Side-chain recognition between a minibinder and a DinB family protein

The target is a DinB family protein from Bacillales, and the sequence used may be a single domain of it.

Target sequence: MKAIEQFVHINDLRDRFFPQYETITQEQLEWKTDGYANNIAFLLRHTAQAEDWFLHAVILEKQDFTPKRKKELTNTEEIMDYLKETRENTINFLEQNEMSILKETRTMPDGFRGKNVENPTVEWIVKRMFDHEVYHLAQVNILLRLQGIDPPSM

Its site combines helical residues, including F42, R45, H46, Q49 and K70, with neighboring loops, so that positive charges lie among aromatic and polar groups. The binder is a helical protein of 72 residues.

Starting binder: SERRERDRKIAAAAREVIAEFIKAGAPLDEDEIFDHVWDDLWDTGLGSPQVRERVKVVVAAVIREIARRRAR

Predicted structure:
């Protein structure tokens, strides 16, 4: 039984939200509201970079892995393509491995120990990726609403 | 030293991010500021896993310094 079978709904929110996100203009992408330092560009870029890093650096143990850099991720097309690319890599990993991979543990790098379990399972890391995305997509949806753009409902 | 030069570069990045938070009227949340600093440092080679904890320490110190000055 493949590990992907534990995560059959991983694209559900994206299927609802991404059609609208593909139409975000540069002005909307960079817009900031008073009292909040993040724009949509940062939130989406950060979400993709985090997933890319968790998969390659932590799960696959590629210590020197660096996600795509901010300068490569400046517009909607680049950011959305990267979000999709990183998800495809995560899905491919889960499809190519048996359920038993999910019970294996990994060592979080020193800089993350204060925010996460020290030796999480692969399953925990994948769930963390999804929780992190849900958190930031909710913030993106609020920023769209503040600009007068009704985001898709869940 | 290399360590001192690295800390200075981290502190400079932190000050730039904090200035943007202040301009936006956003609270100086340590975790959010760290995320922005980390994003900026990946291009410089200072954003490697081996230095991540040091980045957290330096960012926290700069935030405390600036917060003290603003409380006067």
């Amino acid at each position: 039984m493949k590990a992907i079978e534990q995560f059959v709904h991983i694209n559900d929110l994206r299927d609802r939200f991404f059609p609208q996100y593909e139409t975000i203009t540069q002005e909307q992408l960079e817009w900031k509201t008073d009292g909040y330092a993040n724009n949509i560009a940062f939130l989406l870029r950060h979400t993709a970079q985090a997933e890319d890093w968790f998969l390659h650096a932590v799960i696959l143990e590629k210590q020197d892995f660096t996600p795509k850099r901010k300068k490569e991720l400046t517009n909607t097309e680049e950011i959305m393509d990267y979000l999709k690319e990183t998800r495809e890599n995560t899905i491919n990993f889960l499809e190519q491995n048996e359920m038993s991979i999910l019970k294996e543990t990994r060592t979080m790098p020193d800089g993350f120990r204060g925010k996460n379990v020290e030796n999480p399972t692969v399953e925990w890391i994948v769930k963390r990726m999804f929780d992190h995305e849900v958190y930031h997509l909710a913030q993106v949806n609020i920023l769209l609403r503040l600009q007068g753009i009704d985001p898709p409902s869940m | 030293s290399e360590r001192r030069e690295r800390d200075r570069k981290i502190a400079a990045a932190a000050r730039e991010v904090i200035a943007e938070f202040i301009k936006a009227g956003a609270p100086l949340d340590e975790d959010e500021i760290f995320d922005h600093v980390w994003d900026d440092l990946w291009d410089t080679g200072l954003g490697s896993p081996q230095v991540r904890e040091r980045v957290k320490v330096v960012v926290a110190a700069v935030i405390r310094e600036i917060a003290r000055r603003r409380a006067r």

All structures and outcomes here are computed predictions, untested by experiment.

At the start, helix 2 of the binder supplies most of the interface. Its D39 forms a salt bridge with target R45, hydrogen-bonds to Q49 and lies against F42 and K70. Binder D40 pairs with target K70, while binder H36 hydrogen-bonds to target N38. Helix 1 and the following loop meet target G35, Y36 and A37. Every mutation is in the binder, and each design is built on and compared with the current lead, initially the starting sequence.

Design 1. F21S+D31E+D39L ranks far worse. No reliable pose emerges, so only the old contacts offer clues. Serine removes the ring that rests on target A37, and leucine cannot reproduce the polar bonds to target R45 and Q49. Either loss could contribute.

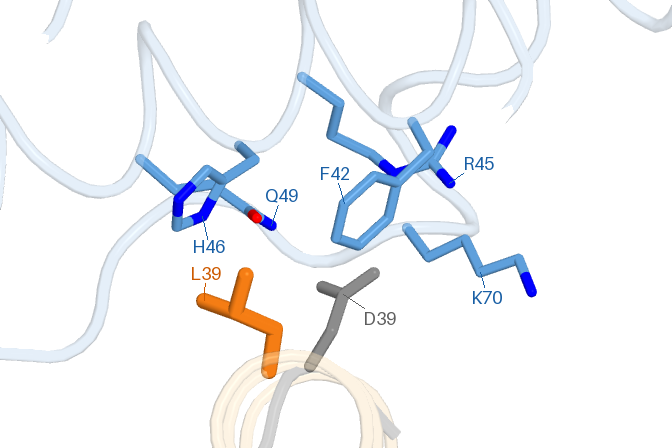
D39L beside target F42, R45, H46, Q49 and K70, with the old side chain in gray, the new one in orange and target residues in blue. Each close-up shows one of several predicted models, with close polar atoms joined by dashes; some don't hold up in repeat predictions, and the text doesn't count them.

Design 2. F21L+E32D+E53K is predicted to be strongly deleterious. The binder cannot be placed with confidence, although it retains D39. Its E32 and E53 only graze the target beforehand, which casts suspicion on the loss of F21, but the charge reversal at position 53 or the shorter acid at 32 may also matter.

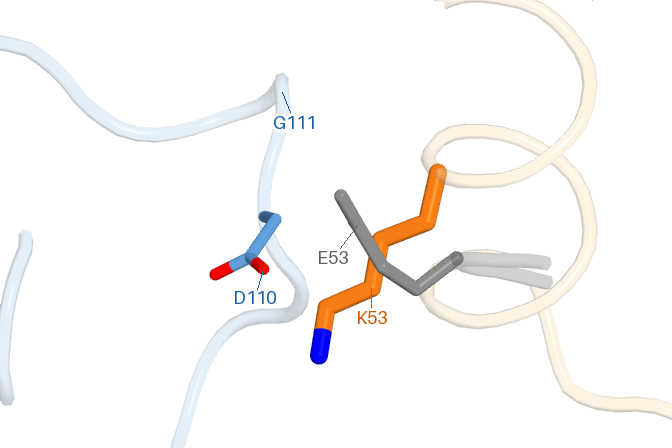
E53K with target D110 and G111.

Design 3. F21L+D35E+D39H underperforms badly in silico, and its pose is uncertain. Histidine lacks the negative charge that complements target R45, while the other mutations alter the side chains facing target A37 and H46. Their effects cannot be separated.

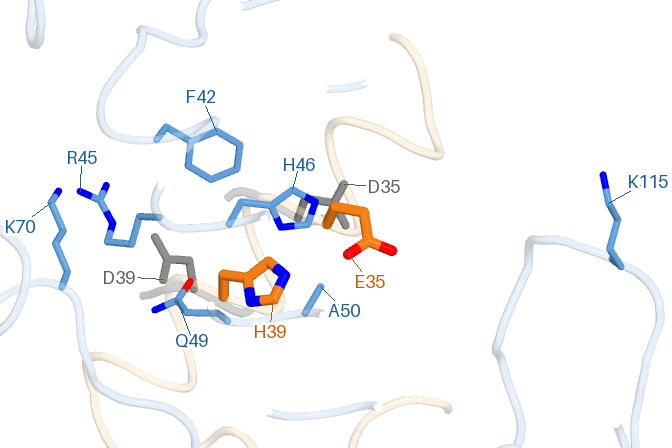
D39H and D35E with target residues including F42, R45, H46, Q49 and K70.

Design 4. P27Y is predicted to be neutral and is not kept. Proline and tyrosine alike merely brush target G35, so the larger ring appears to find nothing useful from this binder loop.

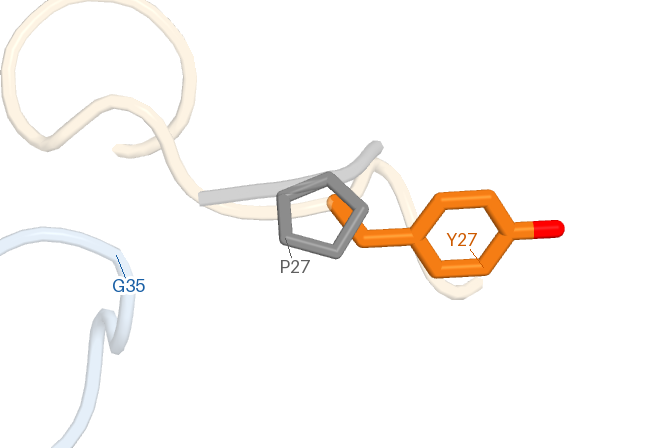
P27Y with target G35.

Design 5. A24L+D39L+R52K ranks worse, with no dependable pose. In the current lead, A24 bonds to target G35 through its backbone, which leucine could also do, and R52 has no stable partner on the target. Losing the carboxylate at position 39 is therefore a plausible, though unisolated, cause.

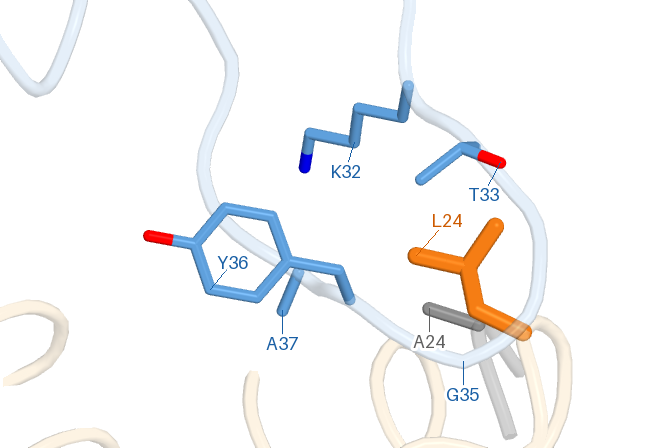
A24L with target K32, T33, G35, Y36 and A37.

Design 6. G25E+D39V+D40E ranks far below the current lead, which is still the starting binder. The placement is again unresolved. Valine cannot form the salt bridge to target R45, the longer acid at position 40 may fit target K70 differently, and replacing glycine may strain the binder's loop.

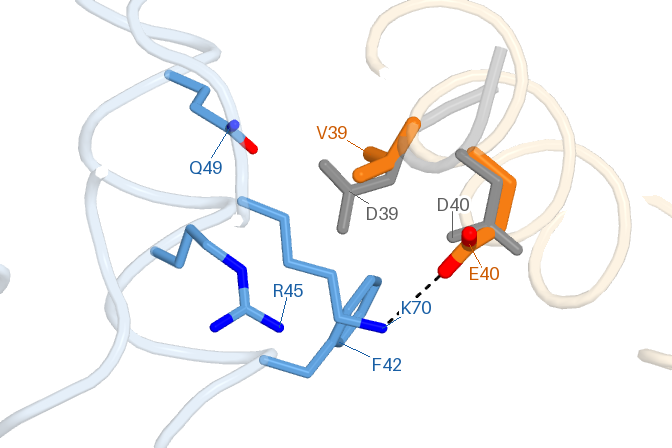
D39V and D40E with target F42, R45, Q49 and K70.

Design 7. H36N leaves the ranking about unchanged and is not carried forward. Asparagine preserves the hydrogen bond to target N38 and the contact with F42, suggesting that a polar amide serves here as well as the imidazole ring.

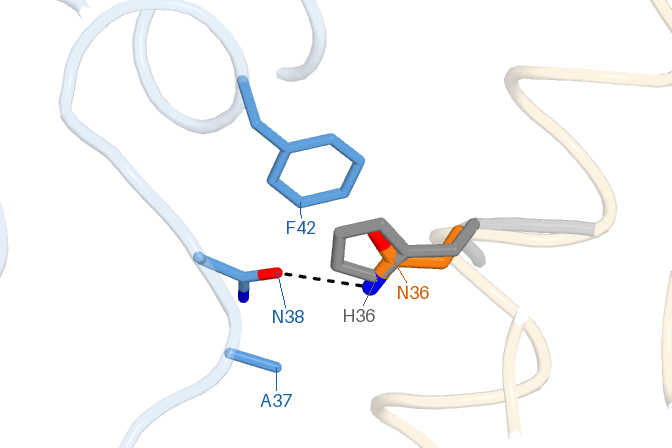
H36N with target A37, N38 and F42.

Design 8. D39E outperforms the current lead in silico and replaces it. Glutamate keeps the salt bridge to target R45 and the hydrogen bond to Q49, and its packing shifts from F42 and K70 to Q49 and K70. Since the charge is the same, the extra methylene probably lets the carboxylate reach its partners more comfortably.

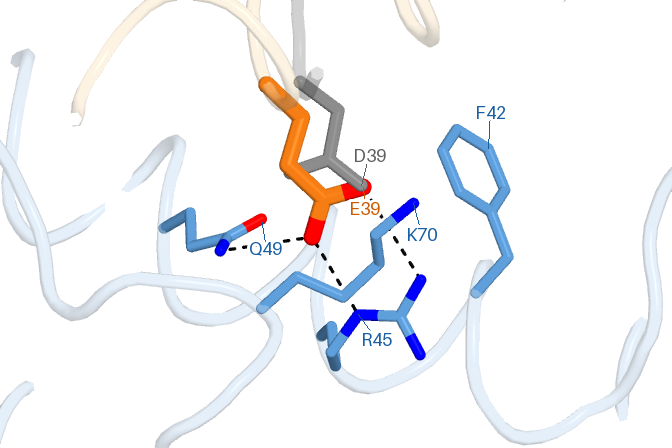
D39E with target F42, R45, Q49 and K70.

Design 9. D35N+E39D is predicted to be deleterious. Binder N35 still lies against target H46 but loses the salt bridge that D35 makes with target R113 in the current lead. The shortened residue 39 holds target R45 but lets go of Q49. Both losses may count, and a new hydrogen bond from binder E32 to target N38 evidently does not compensate.

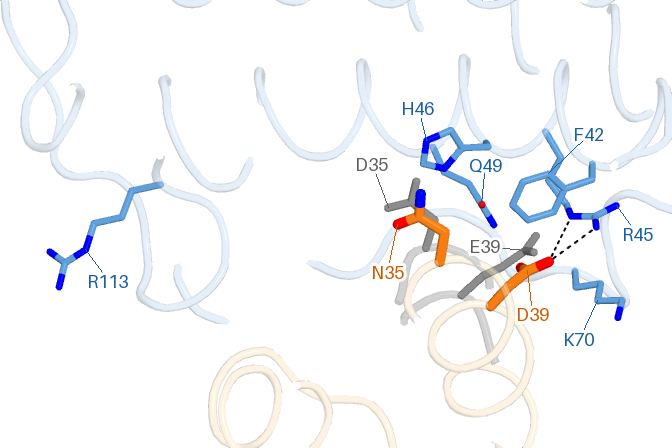
E39D and D35N with target residues including R45, H46, Q49 and R113.

Design 10. R52Y ranks better and becomes the current lead. Arginine on helix 3 only skims the target loop from D110 to F112, whereas tyrosine settles against P109, G111 and F112. Binder W42 also gains contact with target W53. A flat ring likely suits this patch of proline, glycine and phenylalanine better than a flexible cation does.

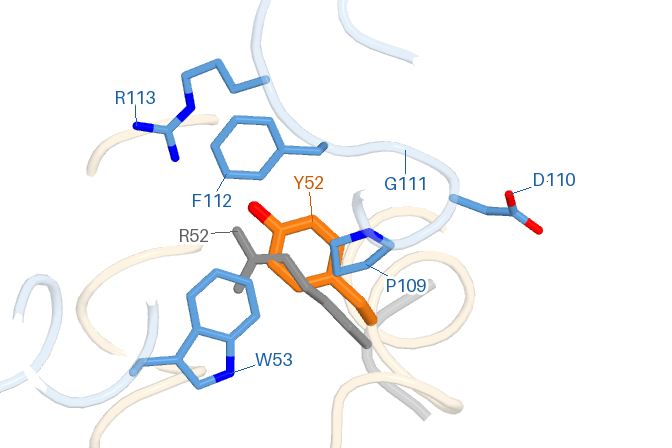
R52Y with target W53 and the loop from P109 to R113.

Design 11. W42I+S48K is predicted to be beneficial, and both mutations are kept. Isoleucine touches target P67 and R69 but gives up the tryptophan's contacts with Q49, W53 and T66, and binder K56 loses a hydrogen bond to the backbone of target G111. Meanwhile binder K48, replacing a scarcely engaged loop serine, reaches target T66 and forms a salt bridge with D64. This may offset the losses, but neither mutation is tested alone.

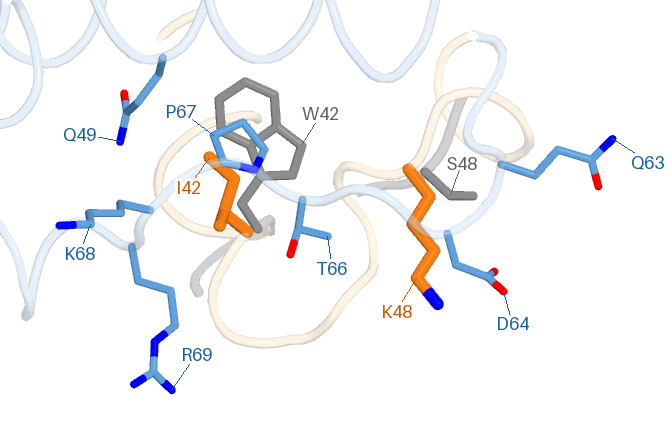
W42I and S48K with target residues including Q49, D64, T66, P67 and R69.

Design 12. A24L+D31Y+E39Q ranks far worse. Binder Q39 still hydrogen-bonds to target R45 and Q49, and binder Y31 still leans on target R113, but neither retains the salt bridge of the acid it replaces. Binder L24 keeps its backbone bond and adds contact with target A37. The lost charges are the likeliest explanation, implying that neutral contacts are poor substitutes beside these arginines.

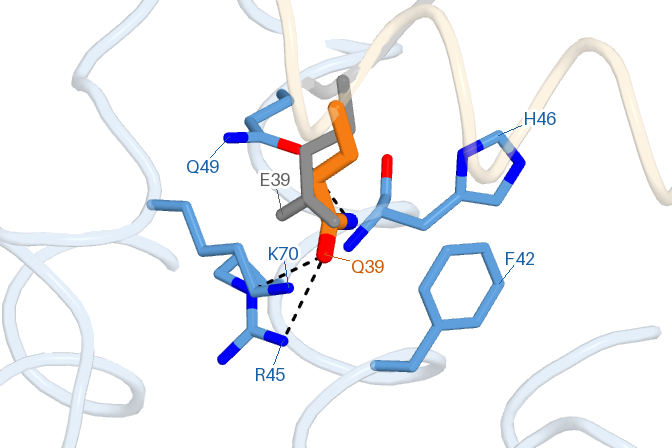
E39Q with target F42, R45, H46, Q49 and K70.

Design 13. A24R+D43W+P49I underperforms by a wide margin in silico. The binder adopts a different pose, in which residue 43 leaves target R69 and spreads its new ring across H46, Q49, A50, W53 and P67. Binder residues 24 and 49 lose their respective holds on target G35 and A57. Broad packing at one position seems to come at the expense of the overall fit.

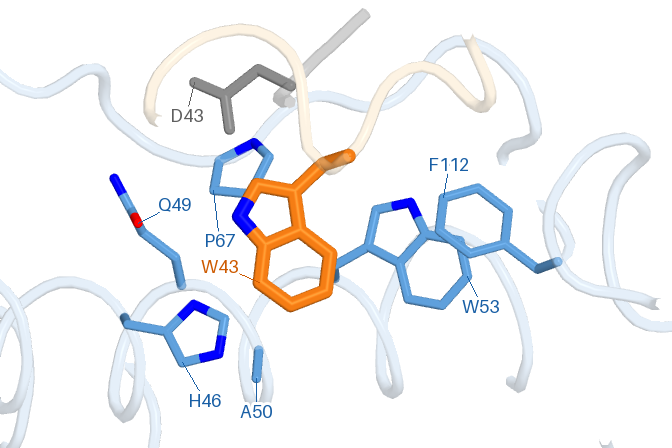
D43W with target H46, Q49, A50, W53, P67 and F112, the old binder being superposed on the new pose.

Design 14. A24L+G47A+E53P ranks better and is adopted as the current lead. Binder L24 nestles against target K32 and A37 while keeping the backbone bond to G35, and binder A47 stays peripheral. Proline at position 53 removes a negative charge near target D110 and contacts both that residue and P109. Binder E20 gains a salt bridge to target K32 and binder D43 a hydrogen bond to the backbone of target K70, though binder A26 and D31 shed some contact. Added packing and relieved repulsion are both credible causes.

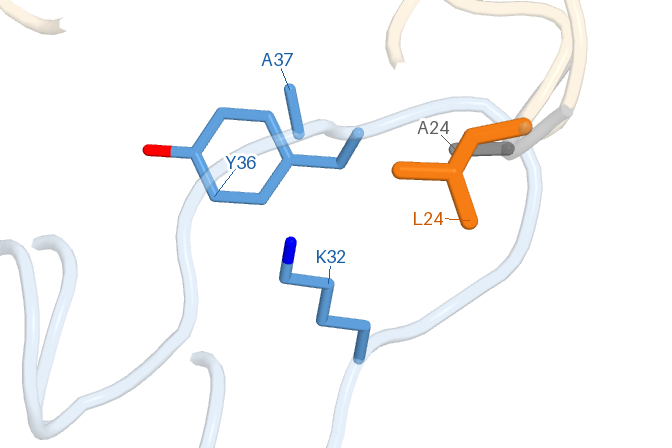
A24L with target K32, Y36 and A37.

Design 15. L24H ranks about level with the current lead, so leucine stays. Histidine maintains the backbone bond to target G35 and the contact with K32, while binder A26 takes over its contact with target A37. The backbone interaction may matter more here than the exact side chain.

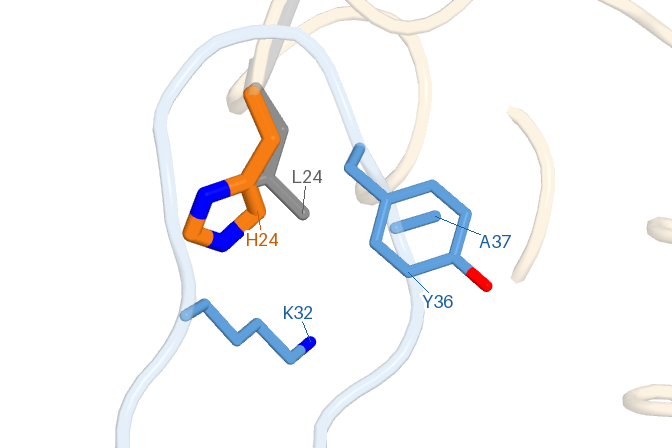
L24H with target K32, Y36 and A37.

Design 16. Y52F is neutral in the prediction, and tyrosine is retained. Either ring lies against target W53, P109 and F112, which suggests that the hydroxyl is dispensable.

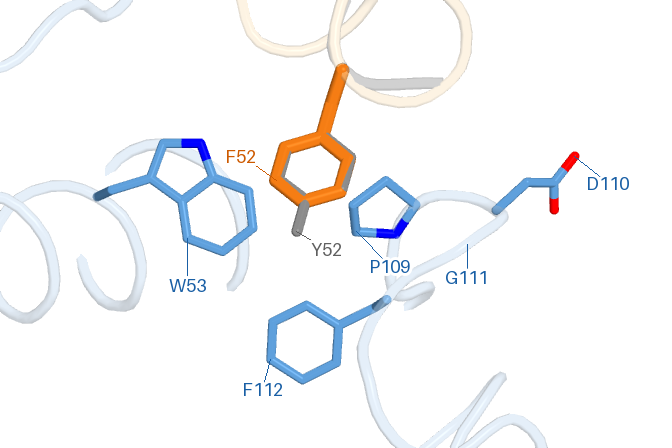
Y52F with target W53 and the loop from P109 to F112.

The best overall is design 14, which carries A24L+D39E+W42I+G47A+S48K+R52Y+E53P. It ranks far better than the start, and its interface is predicted with confidence.

Final binder: SERRERDRKIAAAAREVIAEFIKLGAPLDEDEIFDHVWEDLIDTGLAKPQVYPRVKVVVAAVIREIARRRAR

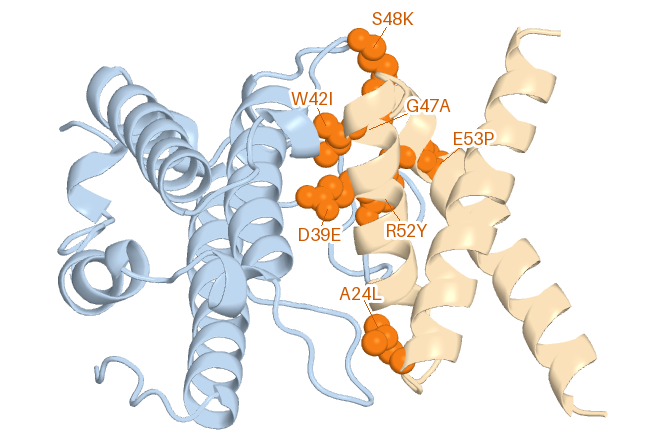
The final complex, with the target in pale blue, the binder in pale orange and side chains that differ from the start as orange spheres.

Against this target, the predictions favor an acidic face on binder helix 2. Glutamate at position 39 engages target R45 and Q49, aspartates at 31 and 35 pair with target R113, and aspartate at 40 pairs with target K70. They also favor an aromatic ring at binder position 52, against target W53, P109 and F112. The preferences at 39 and 52 are the best supported, since single mutations isolate them. Binder I42 with K48, and L24 with A47 and P53, are favored only as groups. Position 36 accepts histidine or asparagine for bonding to target N38, and position 24 accepts leucine or histidine with its backbone bonded to target G35. The predictions disfavor designs that neutralize the acids facing the target's arginines, replace binder F21, or add bulk that accompanies a change of pose, although each of these cautions rests on combined mutations.